Scientist: How does a minibinder grip a surface rich in positive charge, with a few hydrophobic side chains among the polar ones? The target is an HTH arsR-type domain-containing protein from Chloroflexota.

Target: MATRPRGSETRGSAEATDLCQVRAVHPEQVEAVRYSLLPLESAMRTAALFAVLNDPTRLQVLFALLHAPAGELCVCDLAAGLGRDDTTISHQLRVLRTQGIVSMRKVGRVVYYRLVDDHVRQLLELGLAHASEPAGGSPGTFSKVEVSA

Starting binder: SAFKKYLDENIEKILDYVFMYAAQAFAASDDDEYSDSDIEDAKAFVKEQLIKEGFSPSEVSEEDLDAFFEKHRPEIDALFEEVGRELAEDAASQ

This is the structural model for those sequences.
Amino acid sequence: MATRPRGSETRGSAEATDLCQVRAVHPEQVEAVRYSLLPLESAMRTAALFAVLNDPTRLQVLFALLHAPAGELCVCDLAAGLGRDDTTISHQLRVLRTQGIVSMRKVGRVVYYRLVDDHVRQLLELGLAHASEPAGGSPGTFSKVEVSA
Amino acid sequence: SAFKKYLDENIEKILDYVFMYAAQAFAASDDDEYSDSDIEDAKAFVKEQLIKEGFSPSEVSEEDLDAFFEKHRPEIDALFEEVGRELAEDAASQ
Repeated sequence: MATRPRGSETRGSAEATDLCQVRAVHPEQVEAVRYSLLPLESAMRTAALFAVLNDPTRLQVLFALLHAPAGELCVCDLAAGLGRDDTTISHQLRVLRTQGIVSMRKVGRVVYYRLVDDHVRQLLELGLAHASEPAGGSPGTFSKVEVSA
Repeated sequence: SAFKKYLDENIEKILDYVFMYAAQAFAASDDDEYSDSDIEDAKAFVKEQLIKEGFSPSEVSEEDLDAFFEKHRPEIDALFEEVGRELAEDAASQ
């Protein structure tokens, strides 16, 4: 007998109003979800970070900064190395600086940029490692990430 | 005008030119402050960049560029203030 508990609120949905055709709600699983719920504000801030990273040219700039031999690069060297014009590179650097991901400093009359956000550096390293995996890699080849000391 | 429409449709590009100027200006200076003279120099730099893009000097209306800078002055001031502060903080640590 598939019955709803008497007095339970129906789930508002539609497409939303008929969304759940399965009448089996598992209270212990719902409680687990609620206890581990990512707050909306945190979800929005996290999504904004990934939106900043969702640009191939911007990723190329970040990768160049990550691996810069001196730890920093000027606009002209970035532009020459990436085969882009100074305006395109300056745009990317302005976006990244506004987000606090890169910082600028002067050496003589030249402005240099460096990657200063440690979390973005780690995300780039993980994302590049993932993208470098052979085509056809098993979905199960991603182990659960454990923090190493 | 066609130029005014271009400015309105390319706000981020013009602000990128202002950012490029501000970075150059503060790199060449030991001061983290700026004046209306620096804003006028930024306009001149923007005009120079637009000419490099292919605008003739007569197409770059001074009145329309002035209006753009007045309309977007808060954003332009923020760029100058933030760049100047960041480069001054680095210089002070040397």

Colleague: Binder helix 2 lies against the target helix carrying Thr87, His91, Arg94 and Arg97. It also reaches the target's strands around Met104 and Lys106, as does helix 4. These structures and their effects on binding are computed, not measured.

Scientist: With that design as the template, what does a trial of A23P+A91K do?

Colleague: Predicted affinity decreases. In helix 2, Pro23 packs against target Val111, which Ala23 only grazes, but binder Ser29 loses its backbone hydrogen bond to target Lys106. Lys91, in helix 4, finds no lasting partner. Proline may distort the helix, though either replacement could be responsible.

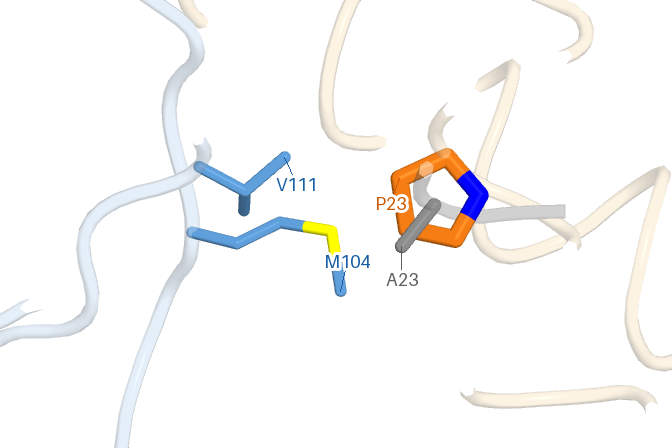
A23P beside target Met104 and Val111, with the old side chain gray, the new orange and target residues blue. These views use one predicted model apiece and draw its polar contacts as dashes; the discussion ignores those that don't recur across predictions.

Scientist: And L87R+A91G, both in helix 4?

Colleague: Predicted affinity drops sharply, with no reliable binding arrangement. Binder Leu87 normally rests on target Met104, Arg105 and Val111. Arginine would bring positive charge to a basic area, and glycine could loosen the helix.

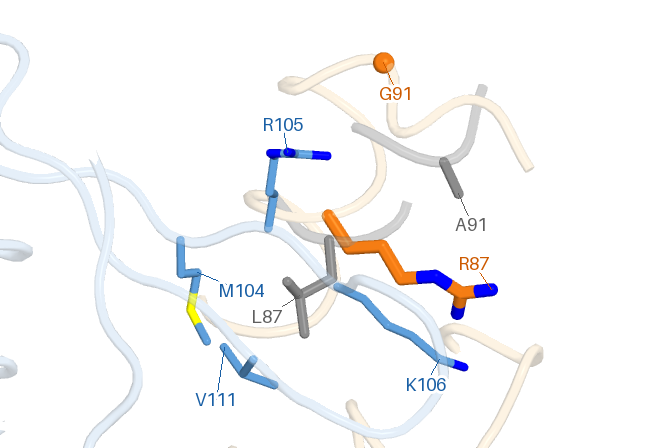
L87R+A91G with target Met104, Arg105, Lys106 and Val111.

Scientist: What about D32F, in the loop after helix 2?

Colleague: It is predicted to bind more tightly and becomes the template. Asp32 has no stable contact, whereas Phe32 lies against target Lys106, plausibly along its hydrocarbon stem. Binder Ala27 gains a backbone hydrogen bond to that lysine and packing against target Val110.

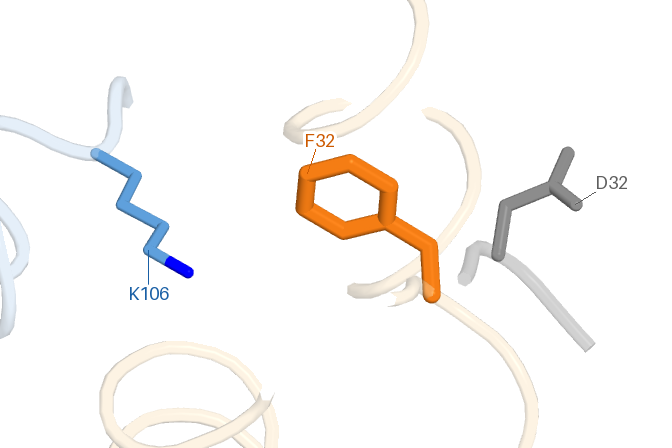
D32F beside target Lys106.

Scientist: How does D16E fare, in helix 2?

Colleague: Predicted affinity decreases greatly. Asp16 hydrogen-bonds to target His91 and forms a salt bridge with Arg94. Glu16 keeps the bridge and adds target Thr87 and Ser90, but binder Phe19 loses target Tyr113. The extra length may shift the helix.

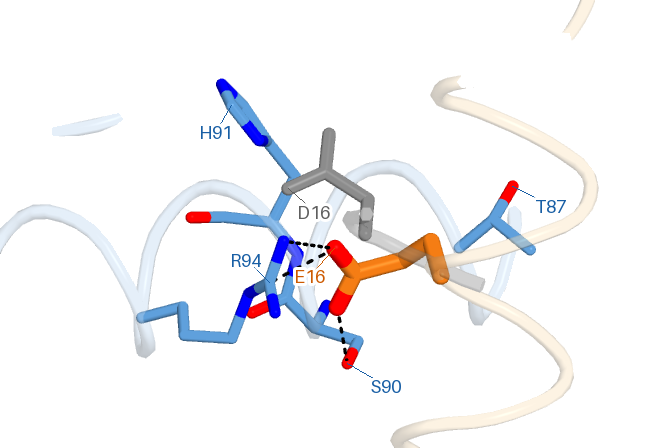
D16E with target Thr87, Ser90, His91 and Arg94.

Scientist: Then D30Y+L87W?

Colleague: The variant is predicted to bind far more weakly, and its placement is uncertain. Tyrosine cannot reproduce loop residue Asp30's salt bridge with target Arg109, and tryptophan may be too bulky for binder Leu87's place.

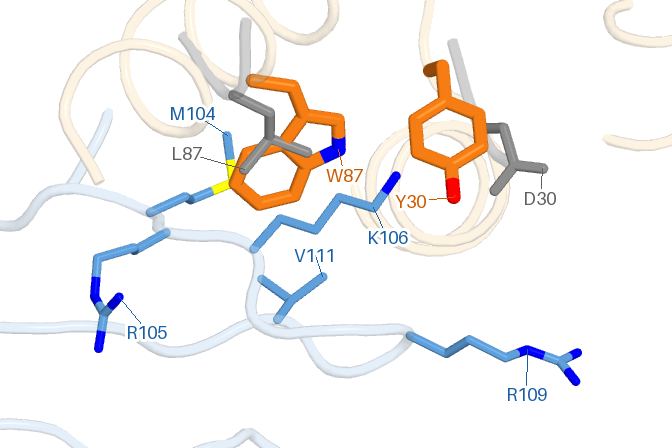
D30Y+L87W with target Met104, Arg105, Lys106, Arg109 and Val111.

Scientist: What happens with F19A+L79P?

Colleague: There is a large decrease in predicted affinity. Phe19, in helix 2, packs against target Arg94, Arg97, Met104 and Tyr113, while alanine merely brushes Arg94. Position 79 stays marginal to the interface, but proline could disrupt helix 4, so the cause is unresolved.

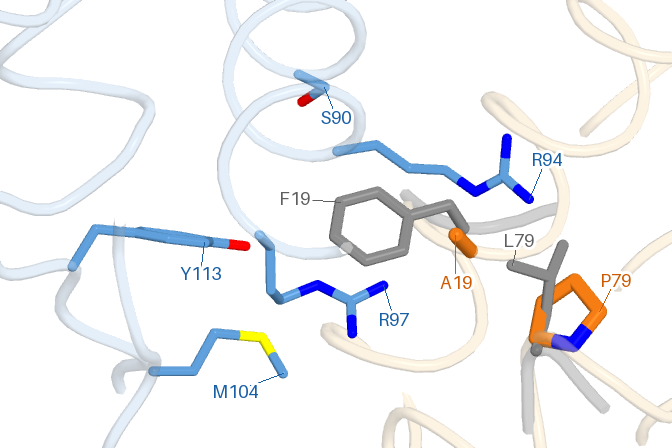
F19A+L79P with target Arg94, Arg97, Met104 and Tyr113.

Scientist: And F19E alone?

Colleague: Predicted affinity decreases. Glu19 forms salt bridges with target Arg94 and Arg97 and still reaches Met104, but loses Tyr113. Charge pairing apparently cannot make up for the ring's broad hydrophobic surface.

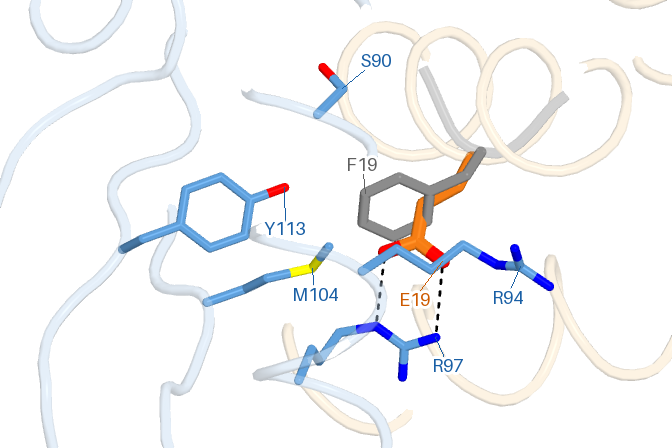
F19E with target Arg94, Arg97, Met104 and Tyr113.

Scientist: What does L87Y do?

Colleague: It is predicted to bind much more weakly, with no dependable pose. This isolates binder position 87, suggesting that compact leucine fits against the target's strands better than a large ring with a hydroxyl.

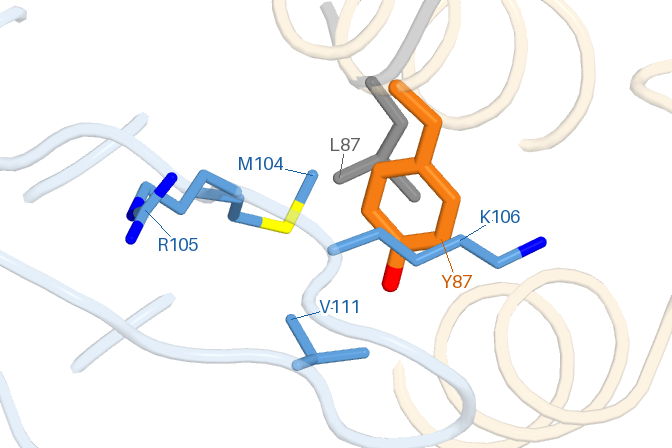
L87Y with target Met104, Arg105, Lys106 and Val111.

Scientist: How about F19E+D90E?

Colleague: Predicted affinity falls steeply. In helix 4, Glu90 keeps Asp90's packing on target Arg105 and adds a salt bridge to Arg114. Glu19, however, misses both target Met104 and Tyr113, and binder Ala27 loses its bond to Lys106. The new bridge does not appear to compensate.

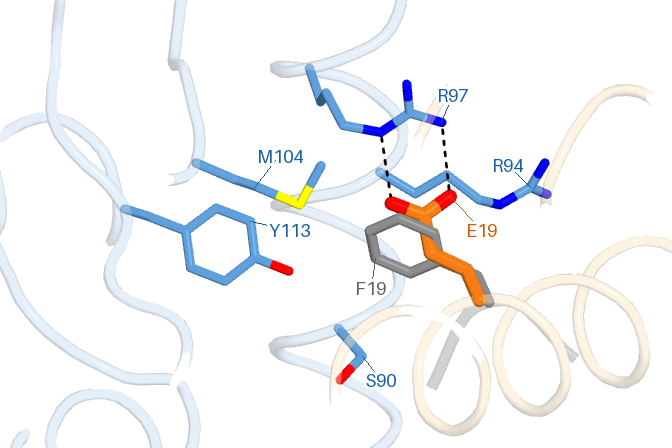
F19E with target Arg94, Arg97, Met104 and Tyr113.

Scientist: And D30E+F32E, in the loop?

Colleague: This pair is predicted to bind more weakly. Neither glutamate holds a contact, so the bridge to target Arg109 and the ring's packing on Lys106 disappear, along with binder Ala27's contacts. Nearby negative charge alone seems insufficient.

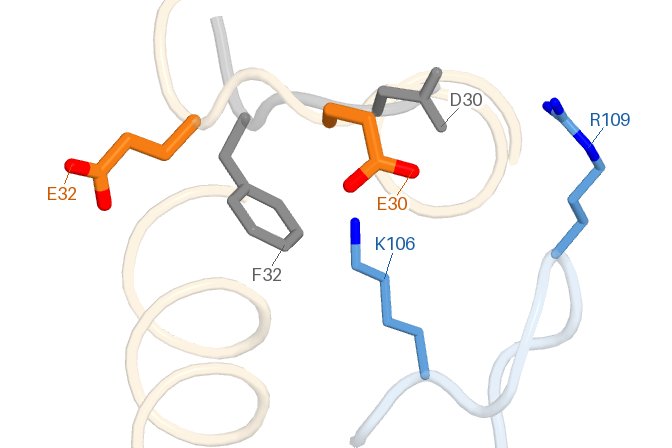
D30E+F32E with target Lys106 and Arg109.

Scientist: What comes of M20E+E82D?

Colleague: Predicted affinity increases, making this the template. In helix 2, Glu20 retains Met20's packing on target Thr87 and Ser90 and adds a hydrogen bond to Thr87, despite the like charge of target Asp86 nearby. In helix 4, Asp82 keeps the salt bridge to target Arg97 and adds a backbone hydrogen bond. Either could account for the gain.

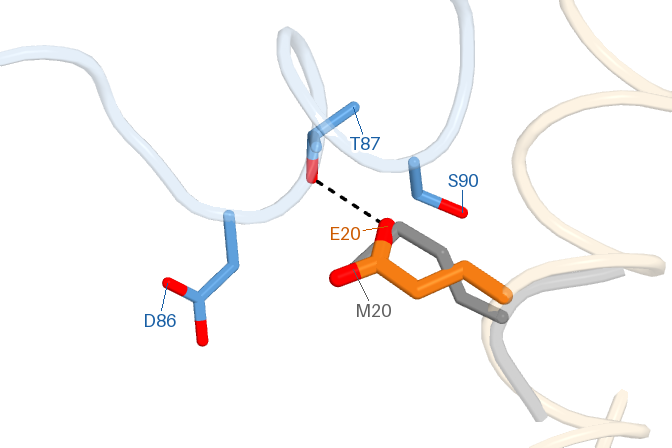
M20E with target Asp86, Thr87 and Ser90.

Scientist: And L79V, in helix 4?

Colleague: Predicted affinity is essentially unchanged, so the template stays. Both side chains only skim target Arg94, probably leaving little to gain or lose.

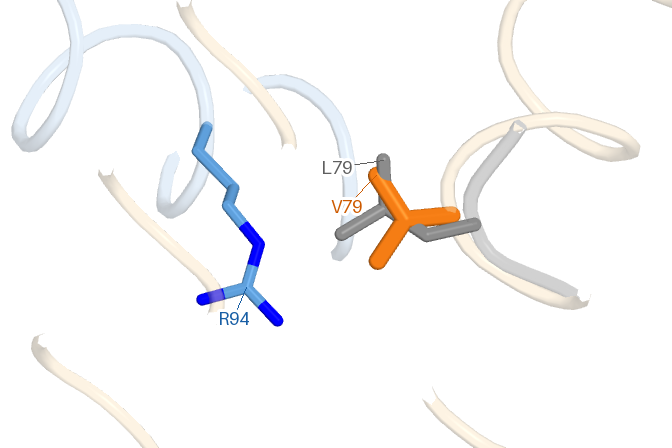
L79V beside target Arg94.

Scientist: What about A23W?

Colleague: Predicted affinity decreases dramatically, and no trustworthy complex emerges. Binder Ala23 sits just within reach of target Met104, Val111 and Tyr113. That gap is probably too narrow for tryptophan.

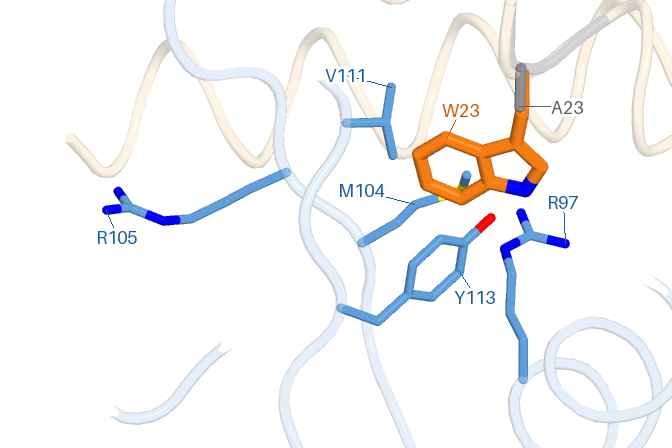
A23W, laid onto the template's pose, with target Met104, Val111 and Tyr113.

Scientist: Then F26Y+S29V, where helix 2 meets the loop?

Colleague: The design is predicted to bind far more weakly. Both positions keep their backbone hydrogen bonds to target Lys106, though binder Ala27 loses its own. The contacts hardly explain so large a change.

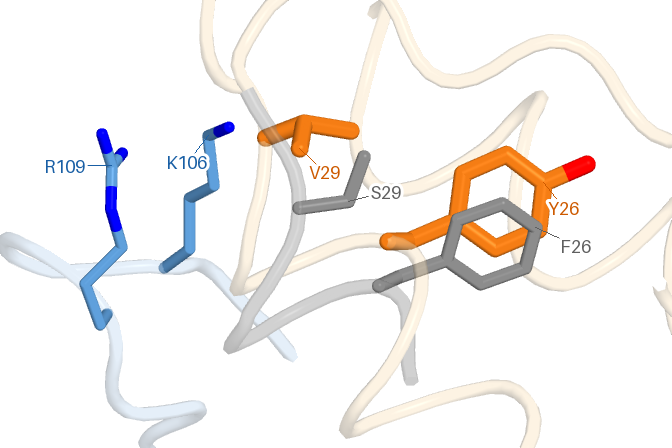
F26Y+S29V with target Lys106 and Arg109.

Scientist: How does V83I fare, in helix 4?

Colleague: It is predicted to bind more tightly and takes over as the template. Like valine, Ile83 packs against target Met104, and its extra carbon may improve the fit. Binder Glu86 also trades packing on target Arg97 for Ser103.

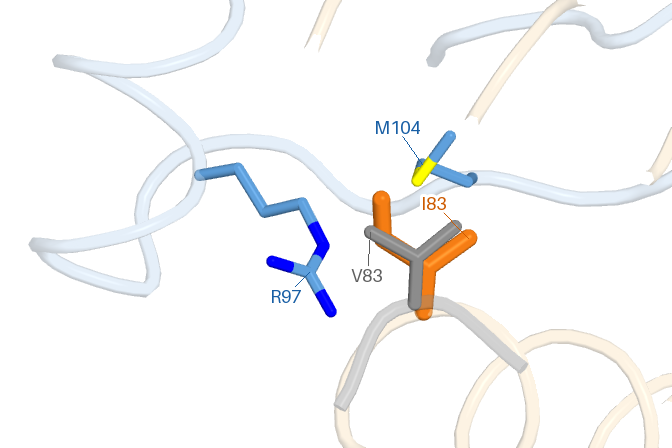
V83I with target Arg97 and Met104.

Scientist: And D90N?

Colleague: Predicted affinity holds about level, and the template is retained. Asn90 still packs on target Arg105 and adds a hydrogen bond to Met104's backbone, while binder Asp30 loses its bridge to target Arg109. Binder position 90 apparently needs no charge.

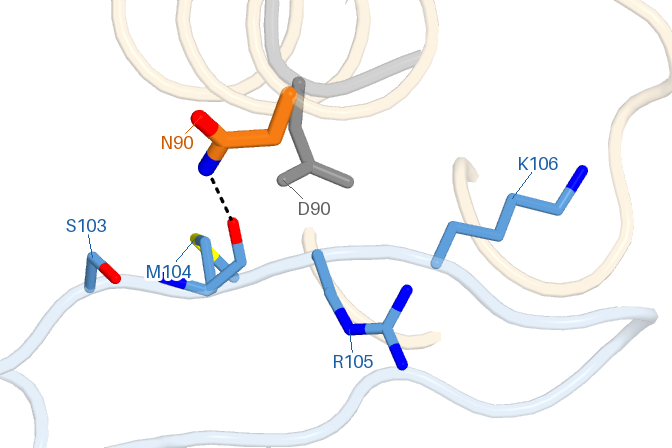
D90N with target Ser103, Met104, Arg105 and Lys106.

Scientist: What of D16Y+A27H, both in helix 2?

Colleague: A large decrease in affinity is predicted, without a credible pose. Tyrosine removes the charge that pairs with target Arg94, and histidine may crowd Ala27's place beside target Lys106 and Val110. Their effects cannot be separated.

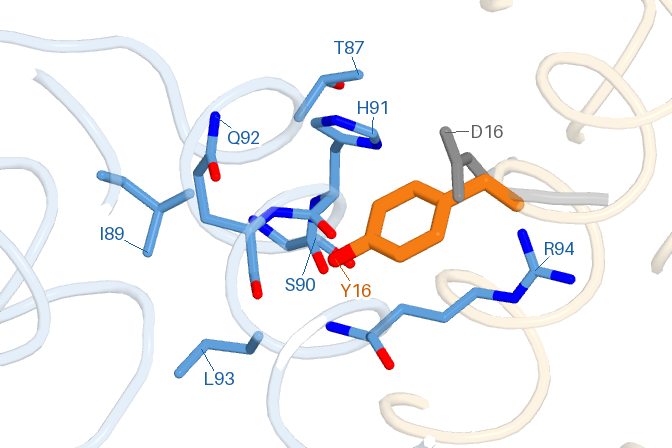
D16Y, laid onto the template's pose, with target Thr87, Ser90, His91 and Arg94.

Scientist: And E20M+I83L?

Colleague: Predicted affinity decreases strongly. Met20 gives up the hydrogen bond to target Thr87. Leu83 reaches target Arg97 as well as Met104, yet binder Phe26 and Leu87 lose their contacts with target Lys106. Both the missing bond and the altered branching could contribute.

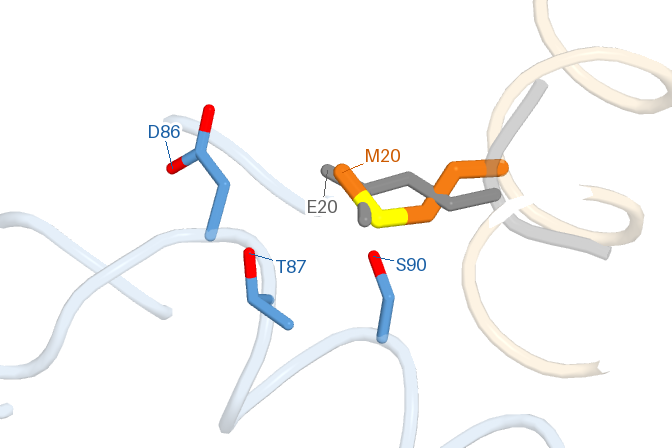
E20M with target Asp86, Thr87 and Ser90.

Scientist: Which design is best overall?

Colleague: The one carrying M20E+D32F+E82D+V83I, which is predicted to bind far more tightly than the start, with a confidently modelled interface.

Final binder: SAFKKYLDENIEKILDYVFEYAAQAFAASDDFEYSDSDIEDAKAFVKEQLIKEGFSPSEVSEEDLDAFFEKHRPEIDALFEDIGRELAEDAASQ

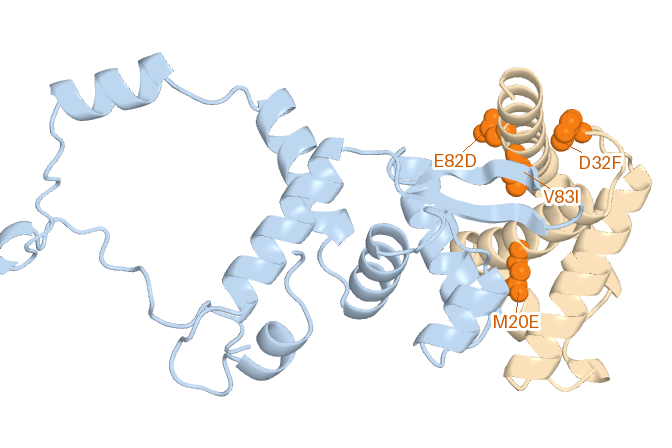
The final complex, with the target pale blue, the binder pale orange and side chains differing from the start as orange spheres.

Scientist: So what does this target want from a binder?

Colleague: The predictions favor a closely fitted hydrophobic center: binder Phe19, Ile83 and Leu87 around target Met104, with small Ala23 alongside. Around it they favor well-placed acids: short Asp16 for target His91 and Arg94, Glu86 for Arg97, and Asp30 for Arg109. Glu20 and Asp82 are supported as a pair. The binder's backbone at Phe26, Ala27 and Ser29 holds target Lys106, and Phe32 is favored nearby, although its own contact does not persist in the final model.

They argue against bulky rings at binder positions 23 and 87, lengthening Asp16, exchanging Phe19 for an acid, and probably proline within the helices. Even on this basic surface, an added salt bridge is not expected to make up for lost packing.